Q: The target is a carrier domain-containing protein from Bowmanella: MDIQTKLTELLSNVLSRPATDFNADTRLLGEMPDFDSMALMLLLTEVSQSFSLEVQDAGFDSETFYSVATLTDFIKKAKANA

The starting nanobody, numbered sequentially, is: QVQLVESGGGLVQPGGSLRLSCAASRSIDGGYTVGWYRQAPGKERESVASHNSRGRTRYADSVKGRFTISRDNAKNTVYLQMNSLKPEDTAVYYCTTFNIDTMELSWGQGTQVTVSS

A: All structures and outcomes here are computed, with each substitution's effect inferred from a predicted interface rather than measured.

Q: For the first trial, should phenylalanine 98 to valine, in the binder's CDR3, be avoided?

A: Yes, predicted binding drops. Phe98 lies against the target's Ser37, Leu40, Met41 and Leu44, while valine reaches only Leu40 and Met41. It is probably too small to cover this greasy helical surface. The binder's Arg56 also loses its salt bridge to target Asp36.

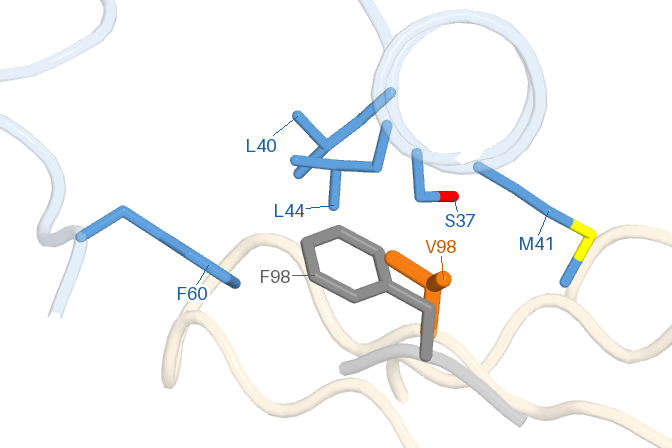
Phenylalanine 98 to valine, with the old side chain gray, the new one orange, and target residues including Leu40, Met41 and Leu44 blue. Dashes in these pictures mark polar contacts in a single prediction; a bond that most other predictions lack is treated as absent in the text.

Q: Can I order threonine 33 to serine in CDR1, with isoleucine 100 to arginine in CDR3, without worrying about losing binding?

A: No, predicted binding falls sharply. Serine keeps threonine's hydrogen bond to target Ser37 and adds one to the Met38 backbone. Arginine touches only Ser37, giving up isoleucine's contacts with target Leu29 and Leu40. A charge beside those leucines is a plausible cause, but the two substitutions are not separated.

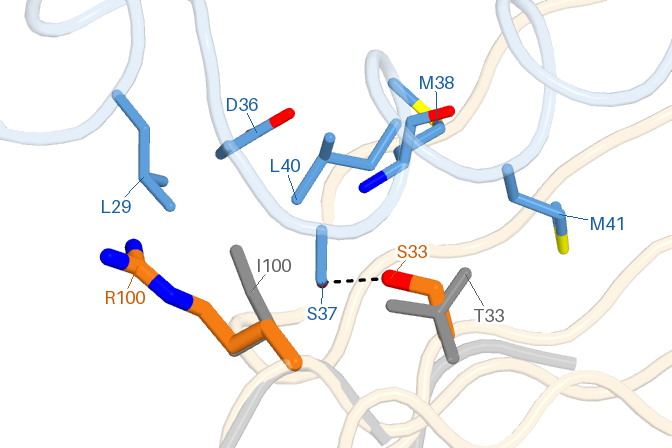
Threonine 33 to serine and isoleucine 100 to arginine, near target Leu29, Ser37, Met38 and Leu40.

Q: Does leucine 105 to asparagine, in CDR3, reduce binding?

A: Yes, the prediction is weaker binding. Leucine rests on the target's Leu44 and Gln56, and its backbone hydrogen-bonds to Gln56. Asparagine still bonds to Gln56 but loses the packing, suggesting that a polar contact cannot replace the hydrophobic one.

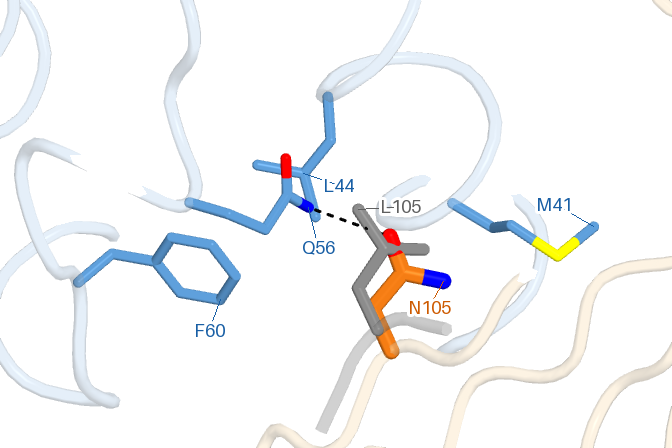
Leucine 105 to asparagine, near target Leu44 and Gln56.

Q: Estimate whether phenylalanine 98 to tryptophan improves, impairs or maintains binding.

A: It is predicted to impair binding severely. The model cannot place this binder reliably, so there are no new contacts to compare. The larger ring may not fit where phenylalanine meets target Leu40, Met41 and Leu44.

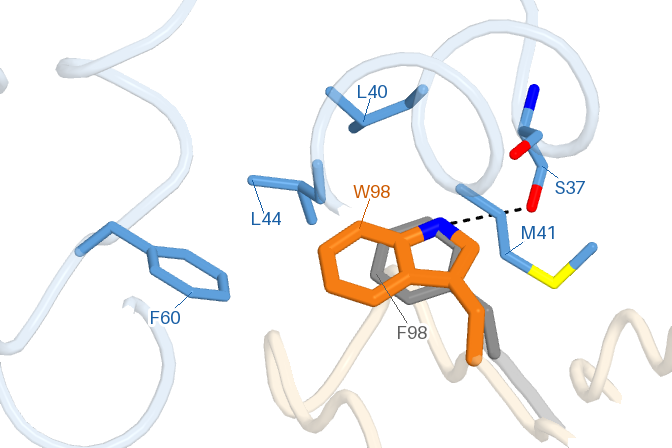
Phenylalanine 98 to tryptophan, with target Leu40, Met41 and Leu44.

Q: Is binding preserved, improved or reduced following isoleucine 100 to valine?

A: Reduced, in the prediction. Valine is one carbon shorter and, like arginine, keeps target Ser37 while losing Leu29 and Leu40. The binder's Leu105 also loses its backbone bond to target Gln56. Position 100 seems to need nonpolar reach.

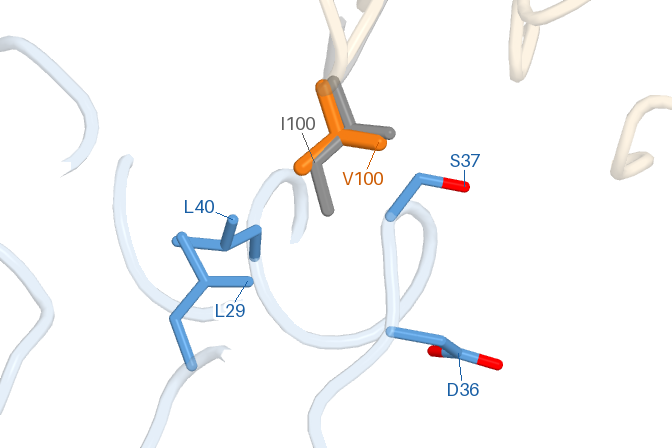
Isoleucine 100 to valine, near target Leu29, Ser37 and Leu40.

Q: Should threonine 96 to histidine with methionine 103 to leucine, both in CDR3, be avoided?

A: Yes, modelled binding declines, and the binder docks differently. Position 96 moves from target Met41 to Leu29. Methionine 103 touches target Leu40, Phe60, Asp61, Ser62 and Phe65, whereas leucine keeps Leu40 and Phe60 and turns to Ser37, Met41 and Leu44. This trial alone cannot assign the loss to either substitution.

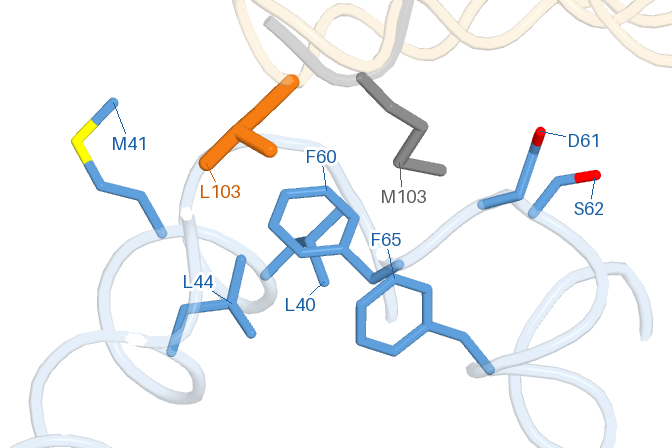
Methionine 103 to leucine in the double variant, with target Leu40, Met41, Leu44 and Phe60.

Q: Can I order serine 50 to asparagine, in CDR2, without losing binding?

A: Yes, predicted binding holds about steady. Both side chains touch target Met38, so a modestly larger polar residue appears to fit. The binder's Tyr37 gains a hydrogen bond to the target's Met41 backbone without evident benefit. The starting design remains the reference.

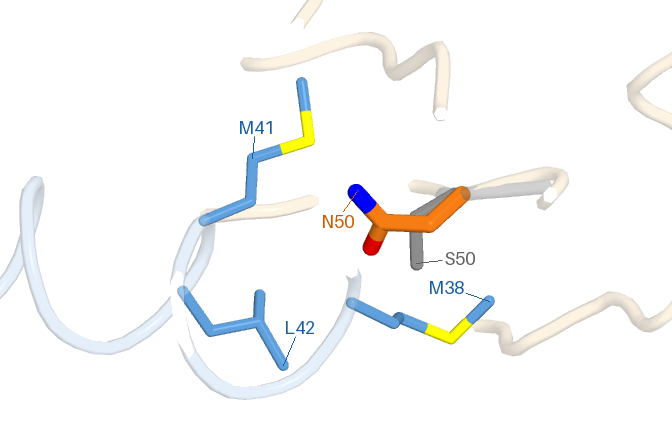
Serine 50 to asparagine, beside target Met38.

Q: Does methionine 103 to leucine reduce binding on its own?

A: Yes, it lowers predicted binding. Leucine keeps target Phe60, Asp61, Ser62 and Phe65 but misses Leu40, and the binder's Leu105 loses its hold on target Gln56. Methionine's longer, flexible chain may span this patch better. The different docking seen with histidine 96 does not recur.

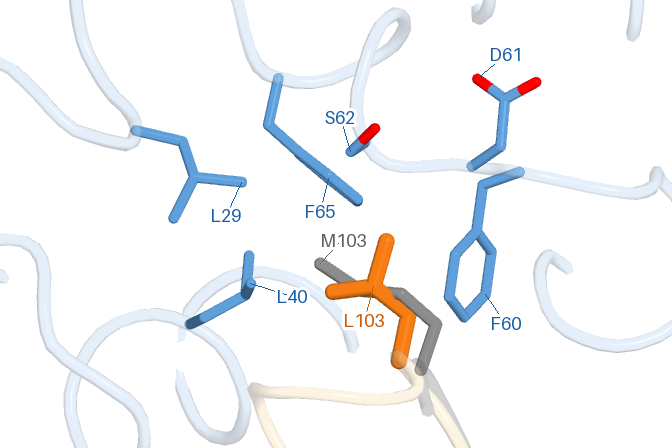
Methionine 103 to leucine alone, near target Leu40, Phe60 and Phe65.

Q: Estimate the effect of threonine 96 to leucine on binding.

A: The prediction is an improvement. Both residues touch target Met41, but leucine offers a larger, wholly nonpolar surface, which probably suits the methionine better. The binder's Tyr37 also gains contact with target Leu42. This design becomes the reference.

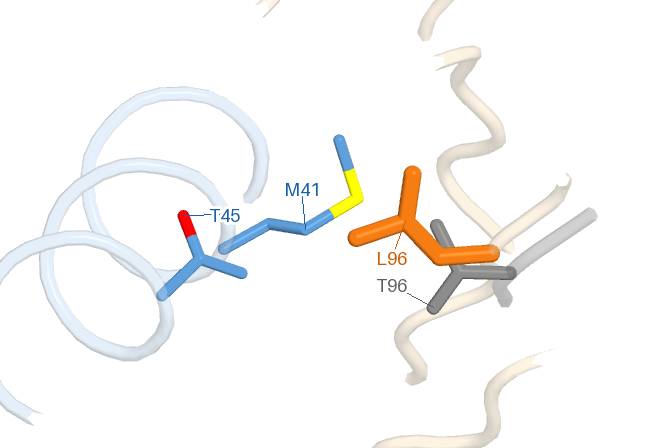
Threonine 96 to leucine, near target Met41 and Thr45.

Q: Is binding preserved, improved or reduced following serine 50 to tryptophan?

A: Greatly reduced, by the prediction. Tryptophan adds target Leu42 to serine's Met38 contact, and the binder's Glu44 gains a hydrogen bond to target Gln49. However, the binder's Arg58 loses contact with Met38. Since asparagine is tolerated here, crowding by the big ring is a reasonable guess.

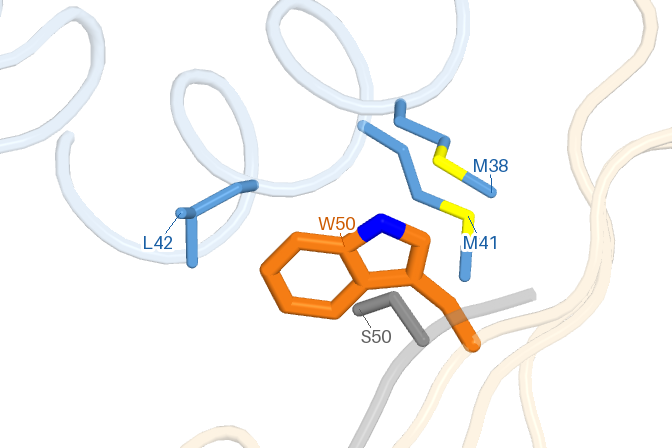
Serine 50 to tryptophan, near target Met38 and Leu42.

Q: Should threonine 33 to alanine be avoided?

A: No, it boosts predicted binding. Alanine gives up the hydrogen bond to target Ser37 but nestles against Ser37, Met38 and Met41. The binder's Asn52 gains a hydrogen bond to target Asp36, its Tyr37 switches its bond from target Thr45 to Glu46, and its Leu105 stops packing against target Gln56. A small methyl group may let the helix settle more comfortably. The reference now carries Ala33 and Leu96.

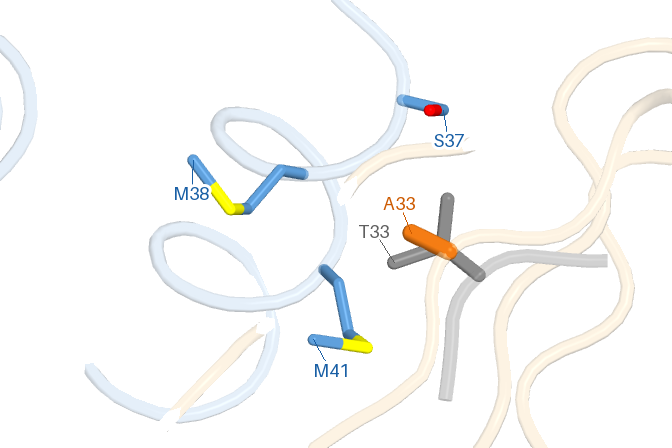
Threonine 33 to alanine, beside target Ser37, Met38 and Met41.

Q: Can I order serine 53 to aspartate in CDR2, with aspartate 101 to asparagine in CDR3, without losing binding?

A: Yes, binding is expected to improve. Serine 53 only grazes target Ser37, while aspartate hydrogen-bonds to it through both backbone and side chain. The binder's Arg56 adds a bond to the target's Asp34 backbone. Position 101 has no lasting target contact either way, though removing its charge could matter near an acidic target. Neither substitution is tested alone, and both enter the reference.

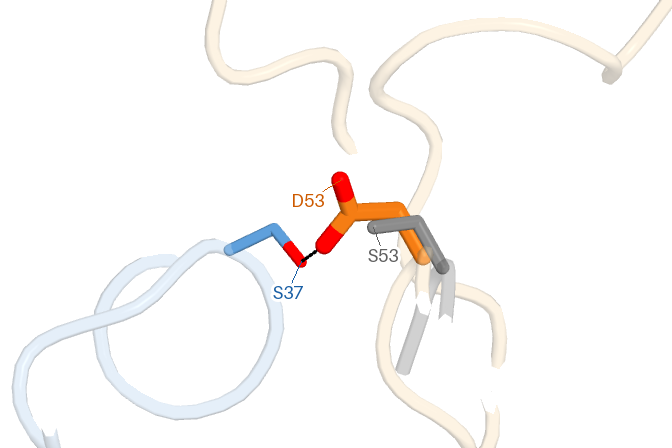
Serine 53 to aspartate, beside target Ser37.

Q: Does glycine 35 to tyrosine in CDR1, with leucine 105 to serine, reduce binding?

A: Yes, predicted binding falls steeply, and no dependable docking emerges. In the reference, Gly35 just brushes target Met41 and the Leu105 backbone bonds to target Gln56. Tyrosine may crowd the helix, or serine may unsettle CDR3, but their effects cannot be told apart.

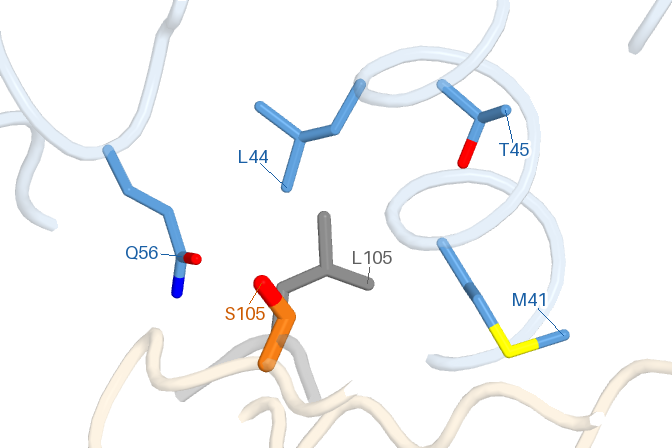
Leucine 105 to serine, with the variant laid onto the reference pose near target Leu44 and Gln56.

Q: Estimate what phenylalanine 98 to isoleucine does to binding.

A: It is predicted to impair binding badly. The binder adopts another orientation, with position 98 leaving target Leu40, Met41 and Leu44 for Ser62 and Phe65. Together with valine and tryptophan, this suggests that the site needs phenylalanine's particular size and shape as well as its hydrophobicity.

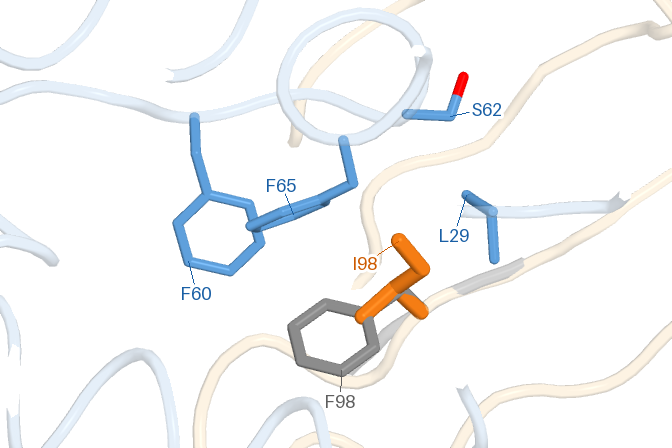
Phenylalanine 98 to isoleucine, with the old binder laid onto the new pose near target Ser62 and Phe65.

Q: Is binding preserved, improved or reduced following tyrosine 32 to isoleucine, in CDR1?

A: Roughly preserved, in the model. Neither side chain touches the target consistently, which probably explains the tolerance. The binder's Arg56 and Ile100 lose contacts with target Asp34 and Asp36, respectively, at no clear cost. The reference keeps tyrosine.

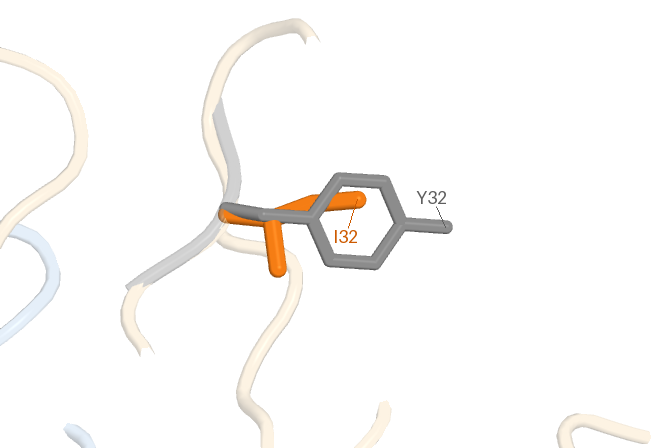
Tyrosine 32 to isoleucine, with no target residue close enough to be drawn.

Q: Should phenylalanine 98 to glutamine be avoided?

A: Yes, predicted binding drops heavily, and the model finds no trustworthy arrangement for the complex. A flexible polar amide is presumably a poor substitute for a flat ring against target Leu40, Met41 and Leu44.

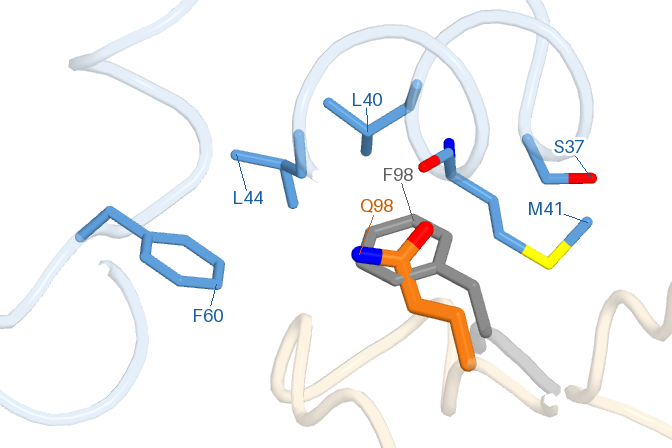
Phenylalanine 98 to glutamine, with target Leu40, Met41 and Leu44.

Q: Which design is best overall?

A: The one carrying threonine 33 to alanine, serine 53 to aspartate, threonine 96 to leucine and aspartate 101 to asparagine. Its interface is modelled with confidence, and its predicted binding is far better than the starting design's.

Its sequence is: QVQLVESGGGLVQPGGSLRLSCAASRSIDGGYAVGWYRQAPGKERESVASHNDRGRTRYADSVKGRFTISRDNAKNTVYLQMNSLKPEDTAVYYCLTFNINTMELSWGQGTQVTVSS

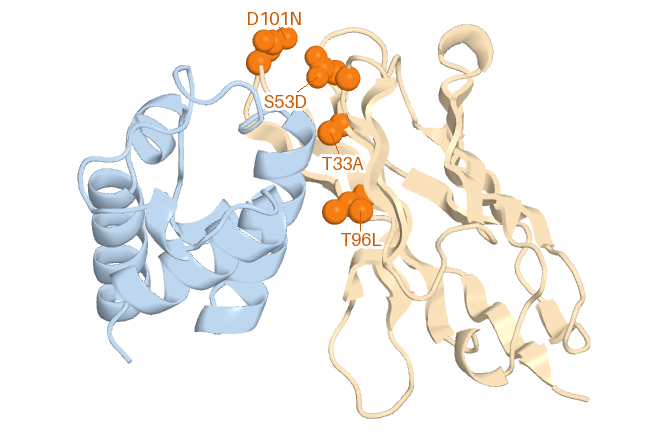
The final complex, with the target pale blue, the binder pale orange and the substituted side chains as orange spheres.

Q: What does this target want from a binder?

A: The predictions favor well-fitted nonpolar cover for the target's Met38, Leu40, Met41 and Leu44. The binder's Phe98 is central, since every replacement tried fares worse. Around it, they favor leucine at 96, isoleucine at 100, methionine at 103 reaching target Phe60 and Phe65, and leucine at 105, whose backbone bonds to target Gln56. Facing target Met38, smaller residues suit: alanine at 33, and serine or asparagine at 50.

Polar contacts line the edge. The binder's Asn52, Asp53 and Arg56 engage the target's stretch from Asp34 to Ser37, although Asp53 is favored only as a pair with Asn101. In the framework, binder Tyr37 and Arg45 bond to target Glu46 and Gln49.

The predictions argue against tryptophan at 50 or 98, against shortening the hydrophobic side chains at 98, 100 and 103, and against polar residues at 98 and 105, and probably at 100.